# Side-chain substitutions in a minibinder against a bacterial DUF4188 domain-containing protein

The surface covered by the binder on this bacterial DUF4188 domain-containing protein was largely hydrophobic. It comprised a helical stretch, the neighbouring strands and loops bearing aromatic side chains, with lysines toward one edge.

Target sequence: MAKINKNRITSVADKDFVVFLIGMRINNWFAIHHWLPVFLAMGKMLPELYKNPDLGFKSYEMGFGRTIILIQYWENTDKLIAYAKAKDSEHLPAWKAFNKAAMKTSAVGIWHETYVIDKSKTENIYVNMPPFGFGKVGEIQPAQGKRNSAAQRLGE

The starting design was a 66-residue minibinder of three helices: DERERRRLRRAARIAERILRDFFEEIEDDGDDRRISESFLEPFLSHFAPRDPVFSVVYAIFRRFAR

Predicted complex (target, then binder):
Amino acid sequence: MAKINKNRITSVADKDFVVFLIGMRINNWFAIHHWLPVFLAMGKMLPELYKNPDLGFKSYEMGFGRTIILIQYWENTDKLIAYAKAKDSEHLPAWKAFNKAAMKTSAVGIWHETYVIDKSKTENIYVNMPPFGFGKVGEIQPAQGKRNSAAQRLGE
Amino acid sequence: DERERRRLRRAARIAERILRDFFEEIEDDGDDRRISESFLEPFLSHFAPRDPVFSVVYAIFRRFAR
Repeated sequence: MAKINKNRITSVADKDFVVFLIGMRINNWFAIHHWLPVFLAMGKMLPELYKNPDLGFKSYEMGFGRTIILIQYWENTDKLIAYAKAKDSEHLPAWKAFNKAAMKTSAVGIWHETYVIDKSKTENIYVNMPPFGFGKVGEIQPAQGKRNSAAQRLGE
Repeated sequence: DERERRRLRRAARIAERILRDFFEEIEDDGDDRRISESFLEPFLSHFAPRDPVFSVVYAIFRRFAR
């Protein structure tokens, strides 16, 4: 069980990075043969990413309702794109089938968004939080002094 | 009601086949399975008490994840 840091902290980026949002929506719950393999495929990729830090993957967070969001932190776009290309050429037919199934049926939806982040244009704050989000990636610092406010952390 | 029960029984058969194949395919090298389950379990457990389909899927998932 993750321990809560009771301090007011911020996570400082030492480099530009990428936030990659990817997910799926289950449009028809009874269409298990369409959505369950896709959901399982999303989970199946995570061990490789965590075991191979040279791939550029840093961490993820998951959110859900009927729409599942996986928030991924990546080192840069080149590594993210290289991984996506390698995945297309390897034994992850479920991911290819996911893309094709979404074109054939409305039972499952897919989506992704890519954001390239200038490290000088970000800020974050964590209070009474376990390691979470970019707090699992950057360097943890006290959110005080020159890091006390959101404007200060953004360099305004 | 009887139509709903038939749908749930079919859903259970489909889920069991898919989950069996998944757990047979995933490496039983502790970390791979555990990492995948840390992504999969929270979603299923959250919706299990809210929907009969997810309840069935989660119950089957729990059996294989042990």

All structures and effects on binding described here were predicted by computation, and none was measured. Each candidate was compared with its parent sequence, the best design up to that point.

1. F22M replaced a helix 1 phenylalanine that lay against target L40 and K44. The candidate underperformed severely in silico. Methionine reached the same two residues, so the contacts alone did not explain the loss, although a rigid ring may have covered this patch better than a flexible chain.

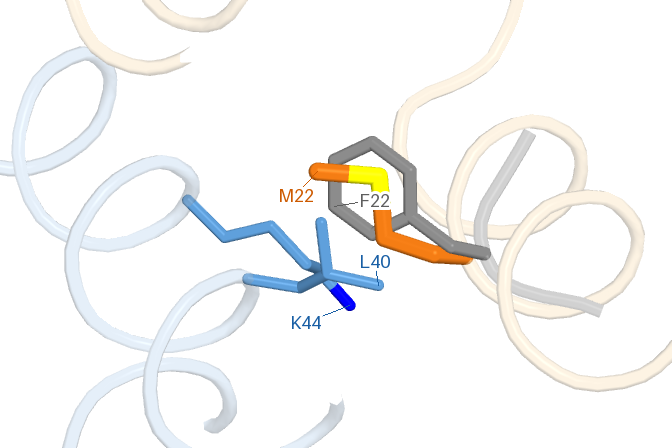
F22M is shown beside target L40 and K44, with the old side chain in gray, the new one in orange and target residues in blue. In every panel, a dashed line is a polar contact in that particular model; the text counts only contacts that most of the models share.

2. P42R and D51N changed a helix 2 proline that grazed target F64 and a loop aspartate resting on target W29. The pair was expected to help and entered the parent sequence. R42 reached target M62, while N51 stayed against target W29. Removing a proline may have steadied the helix, but neither substitution was tested alone.

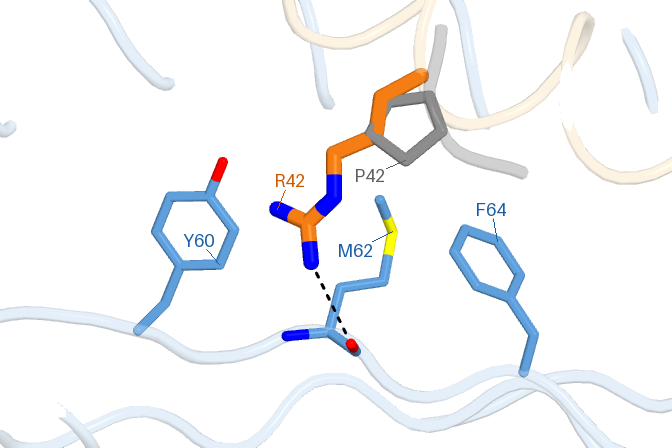
P42R is shown with target Y60, M62 and F64.

3. A11E altered a helix 1 alanine at the fringe of target F30 and I32, and F47Y a helix 2 ring touching target W29, F64 and I68. Predicted performance was essentially unchanged, and the parent sequence stood. E11 formed hydrogen bonds to target I32 and H33, and Y47 to the backbone of target G65. The cost of stripping water from these polar groups may have offset the new bonds.

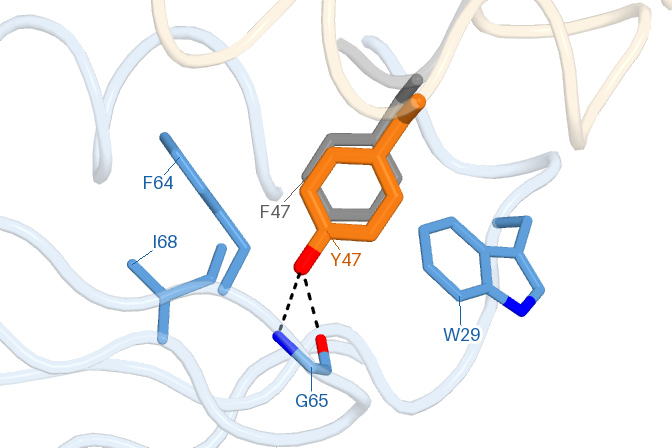
F47Y is shown with target W29, F64, G65 and I68.

4. A15L enlarged a helix 1 alanine in marginal contact with target I32 and L36, while N51F replaced the loop residue against target W29. Together they were expected to hurt greatly. The binder could not be placed reliably on the target, so crowding at position 15 remained only a conjecture.

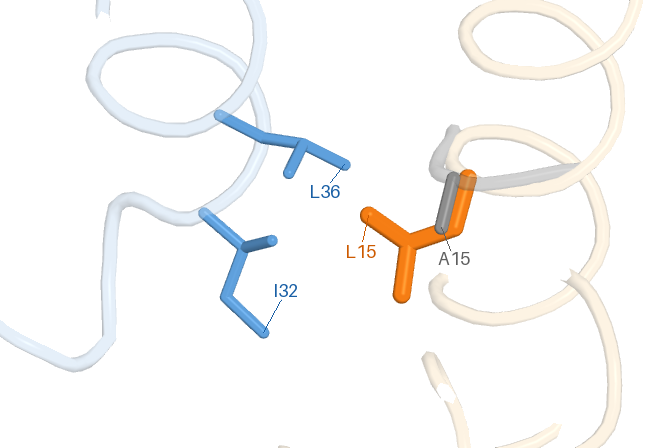
A15L is shown with target I32 and L36.

5. S36M, F39N and F47Y all fell in helix 2. S36 had hydrogen-bonded to the backbone of target G43, binder F39 had covered target F39, M42, G43, L46, Y60 and M62, and F47 had met target W29, F64 and I68. This candidate outperformed the parent sequence in silico and replaced it. M36 stretched across target L40, G43, K44 and P47, and Y47 bonded to the backbone of target G65, whereas N39 made only glancing contacts. The methionine's added nonpolar coverage was a plausible but unisolated contributor.

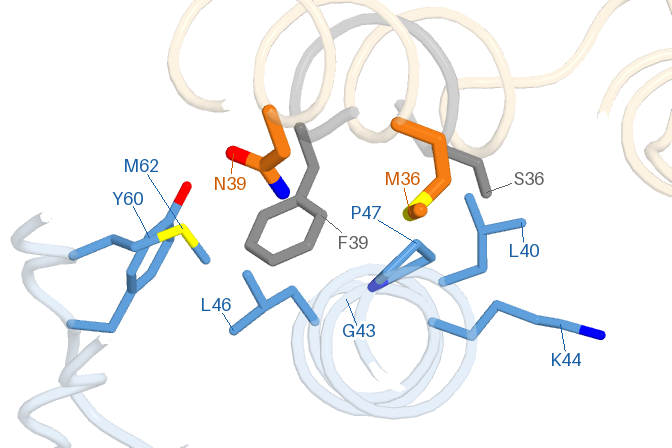
F39N and S36M are shown with target L40, G43, K44, L46, P47, Y60 and M62.

6. F43Y added a hydroxyl to a helix 2 ring seated among target I26, W35, F39, F64 and I68, and N51V changed a residue that now only brushed target W29. The combination underperformed in silico. Y43 gained a hydrogen bond to the backbone of target G65 and V51 leaned on target W29, but binder H46 and Y47 lost contact with target F64, which may have outweighed those gains.

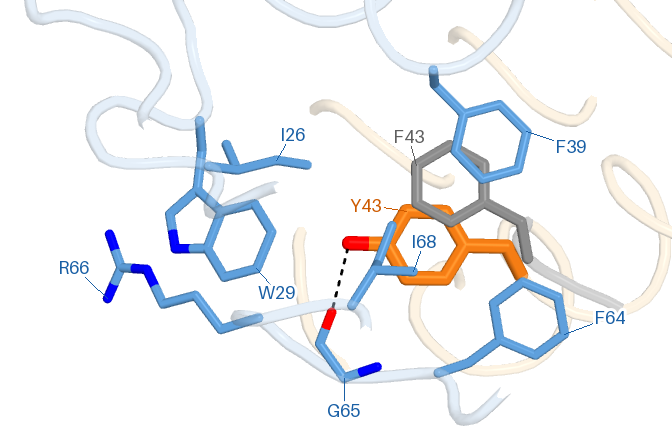
F43Y is shown with target residues including I26, F39, F64, G65 and I68.

7. R7Q and L19W changed helix 1 residues touching target F30 and L36, respectively, and V57Y a helix 3 residue against target I32 and W35. The set was expected to hurt substantially. All three positions kept their partners, and Y57 added hydrogen bonds to the backbone of target W29 and F30, but binder V53 left target I32. The larger rings may have strained the fit.

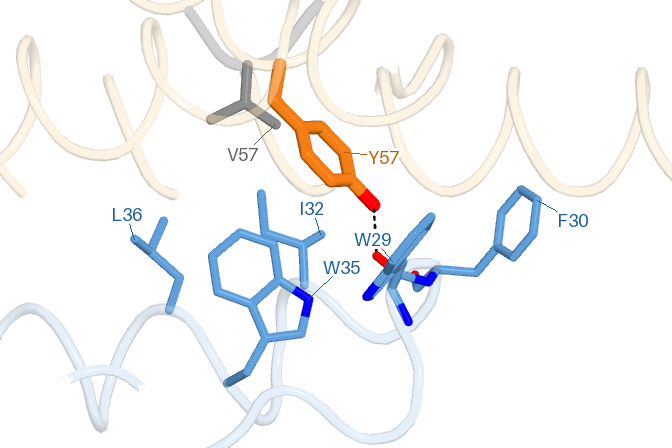
V57Y is shown with target W29, F30, I32, W35 and L36.

8. I18T and L19K put polar side chains into helix 1, where I18 had contacted target L36 and P37 and L19 had shared target L36. In silico, the candidate underperformed by a wide margin. T18 retained only target L36, and K19 found no lasting partner, suggesting that this part of the helix needed to stay hydrophobic.

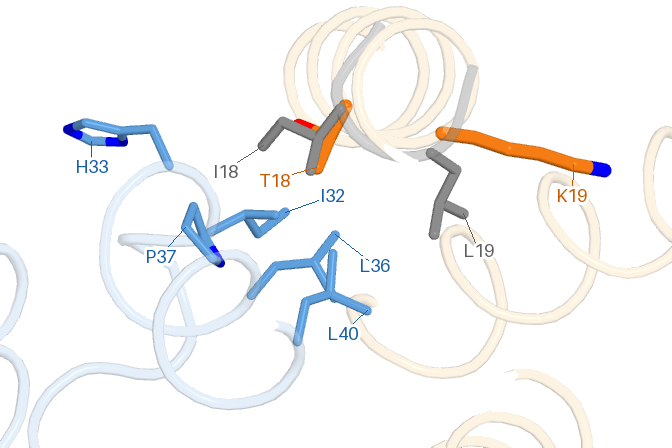
I18T and L19K are shown with target I32, H33, L36, P37 and L40.

9. I60V shortened a helix 3 residue that had no persistent contact with the target. It was expected to make little difference and was not retained. Valine likewise stayed clear of the target, which probably explained the indifference.

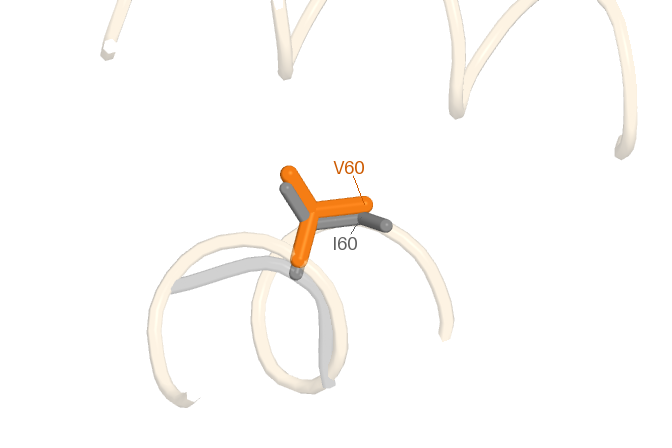
I60V is shown with no target residue near enough to draw.

10. D32I and L40F altered helix 2, where D32 had touched target P47 and formed a salt bridge with target K51, and binder L40 had met target F39 and L40. These substitutions were expected to hurt. Binder I32 kept only target P47, while F40 additionally reached target L36. The lost charge or the added bulk could have been responsible, though binder D29 took up a salt bridge with target K51.

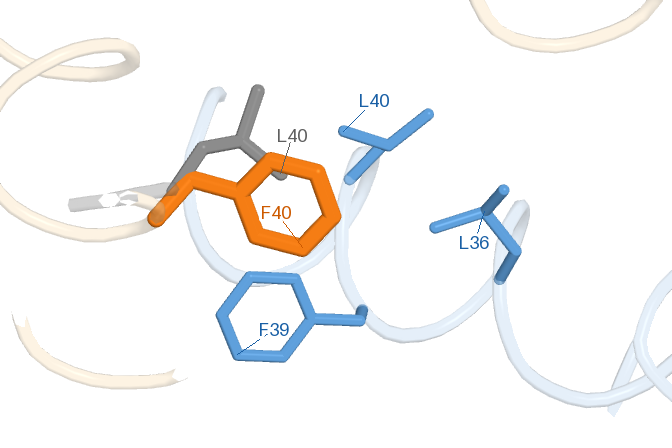
Binder L40F is shown with target L36, F39 and L40.

11. I35V and R42L in helix 2 accompanied V53I in helix 3. I35 had touched target P47, R42 had met target F64 and bonded to the backbone of target M62, and V53 had rested on target F30 and I32. The candidate ran level with the parent sequence in silico and was set aside. The nonpolar contacts survived, and the arginine's hydrogen bond appeared dispensable in this setting.

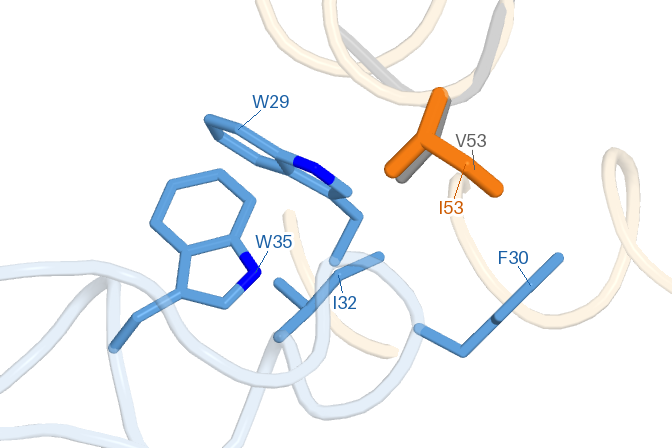
V53I is shown with target W29, F30, I32 and W35.

12. F22V removed the ring lying on target L40 and K44, while M36F replaced the methionine spanning target L40, G43, K44 and P47. The pair underperformed in silico. V22 no longer reached target K44, and F36 lost target P47. Reduced coverage of the target helix was a likely cause, in keeping with the earlier preference for phenylalanine at position 22.

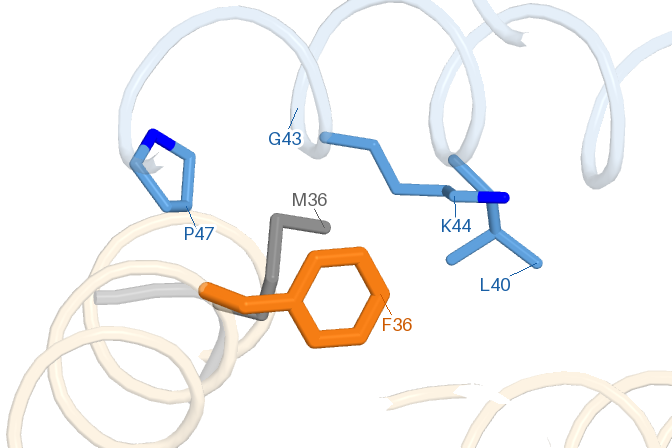
M36F is shown with target L40, G43, K44 and P47.

13. N39L replaced the helix 2 asparagine that skimmed target F39, L46, Y60, M62 and F64. This single substitution was expected to help, and it joined the parent sequence. Leucine settled against target F39, G43, L46 and M62. Similar to asparagine in size but lacking its polar amide, it probably suited this hydrophobic patch better.

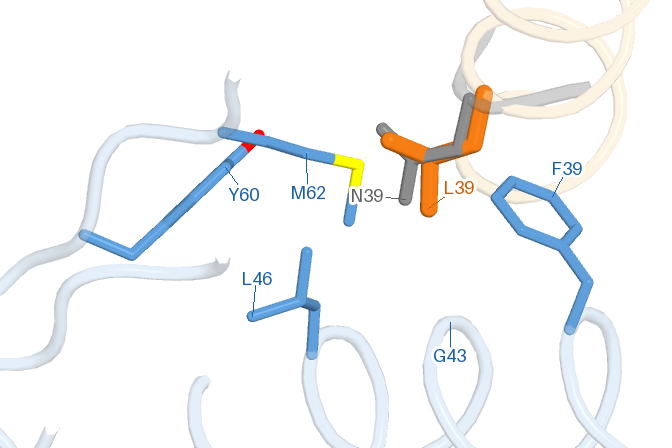
N39L is shown with target F39, G43, L46, Y60 and M62.

14. A11E and A15E charged two helix 1 alanines at the edge of target I32, and F43T removed the ring among target I26, W35, F39, F64 and I68. The candidate underperformed heavily in silico. E11 made no stable contact, E15 lay against target I32, and T43 kept only target F39 and F64. Since A11E had been tolerated in candidate 3, the likelier causes were the charge at 15 and the small polar residue at 43.

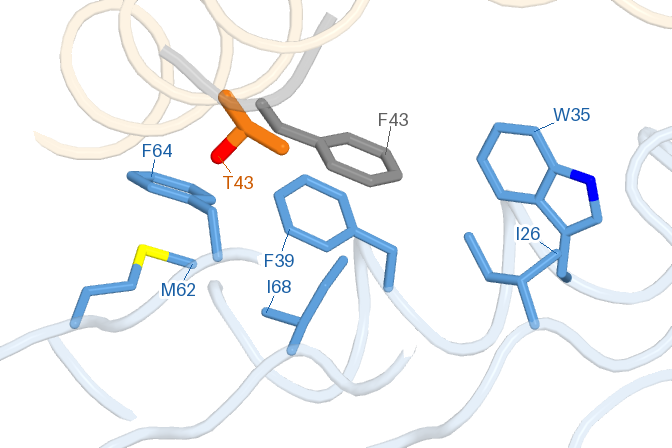
F43T is shown with target I26, W35, F39, M62, F64 and I68.

15. E27R reversed the charge of a loop residue in slight contact with target K51, and F43M replaced the same ring among target I26, W35, F39, F64 and I68. The result was expected neither to help nor to hurt, so the parent sequence remained. R27 did not engage the target, and M43 touched only target F39 and F64. Threonine had kept those partners too, but methionine's longer nonpolar chain may have been a better stand-in for the ring.

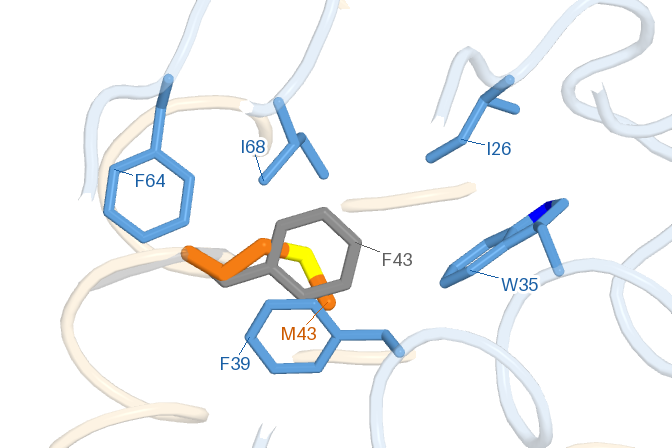
F43M is shown with target I26, W35, F39, F64 and I68.

16. I35R changed the isoleucine against target P47, and F43M again replaced the ring in the hydrophobic cluster around target F39 and F64. This pairing underperformed in silico. R35 scarcely reached target P47, M43 met target F39, M42, M62 and F64, and binder M36 lost target L40 and G43. The tolerance of F43M in candidate 15 pointed to the arginine, and to a nonpolar preference at position 35.

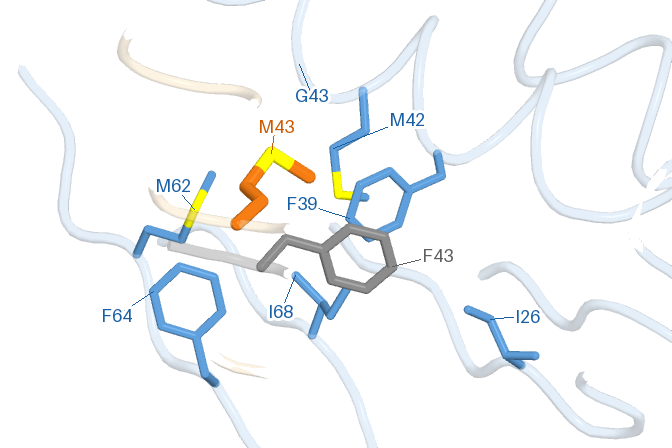
F43M is shown with target I26, F39, M42, G43, M62, F64 and I68.

17. F54Y added a hydroxyl to the helix 3 ring beside target I26, W29 and W35. The substitution was expected to hurt. Tyrosine kept the same neighbours, so the contacts offered no explanation, although its hydroxyl may have been poorly accommodated in nonpolar surroundings.

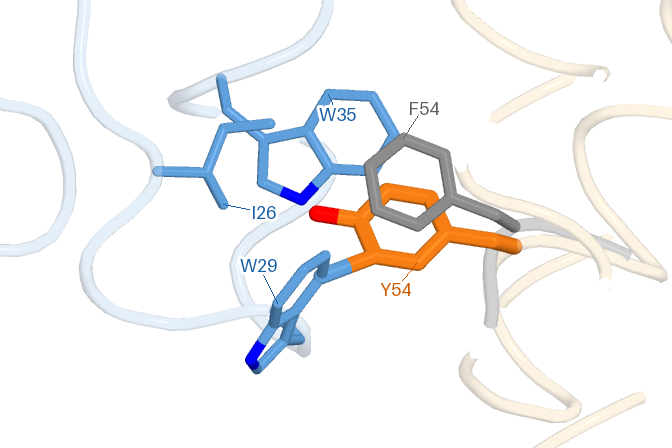
F54Y is shown with target I26, W29 and W35.

18. I14E changed a helix 1 residue on target I32 and H33. With it, V53A trimmed the side chain against target F30 and I32, and F54A the one against target I26, W29 and W35. Performance in silico was comparable to that of the parent sequence, which was kept. E14 retained target I32, both alanines touched target W29, and A53 also met target F30. New contacts from binder L8, A11 and F43 may have compensated for the lost bulk.

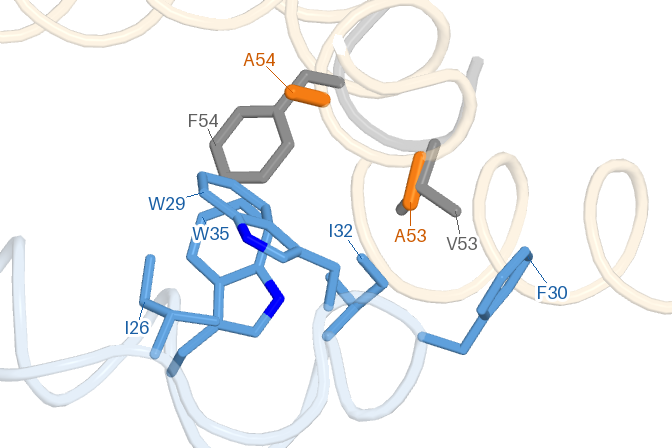
V53A and F54A are shown with target I26, W29, F30, I32 and W35.

The best design overall was candidate 13, which carried S36M, F39L, P42R, F47Y and D51N and far outperformed the starting design in silico.

Final sequence: DERERRRLRRAARIAERILRDFFEEIEDDGDDRRIMESLLERFLSHYAPRNPVFSVVYAIFRRFAR

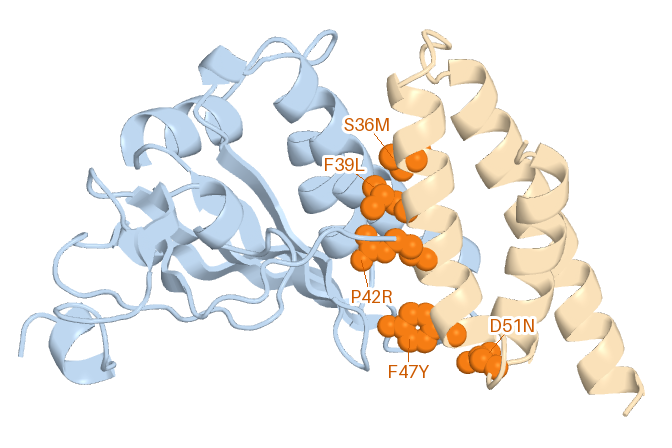
The final complex is shown with the target in pale blue, the binder in pale orange and the side chains that differ from the start as orange spheres.

The predictions favored a broad hydrophobic face centred on binder helix 2. There, M36 and L40 lay along the target helix, leucine was preferred to asparagine at 39, and phenylalanine or methionine served at 43 against target F39 and F64. Position 35 accepted isoleucine or valine. The best design also had a salt bridge from D32 to target K51 and hydrogen bonds from R42 and Y47 to the target backbone, though their separate value was not established.

On helix 1, the predictions favored phenylalanine at 22 and, less certainly because the substitutions came in groups, aliphatic residues at 18 and 19 and alanine at 15. On helix 3, they favored nonpolar residues facing target W29, F30 and I32, with position 54 tolerating alanine in combination but disfavoring tyrosine. They argued against polar residues at 18 and 19, arginine at 35, hydroxyl-bearing side chains at 43 and 54, and extra bulk at 15, 19 and 57, again mostly on the evidence of combined substitutions. Additional hydrogen bonds did not reliably improve predicted binding, which appeared to depend more on well-fitted nonpolar side chains.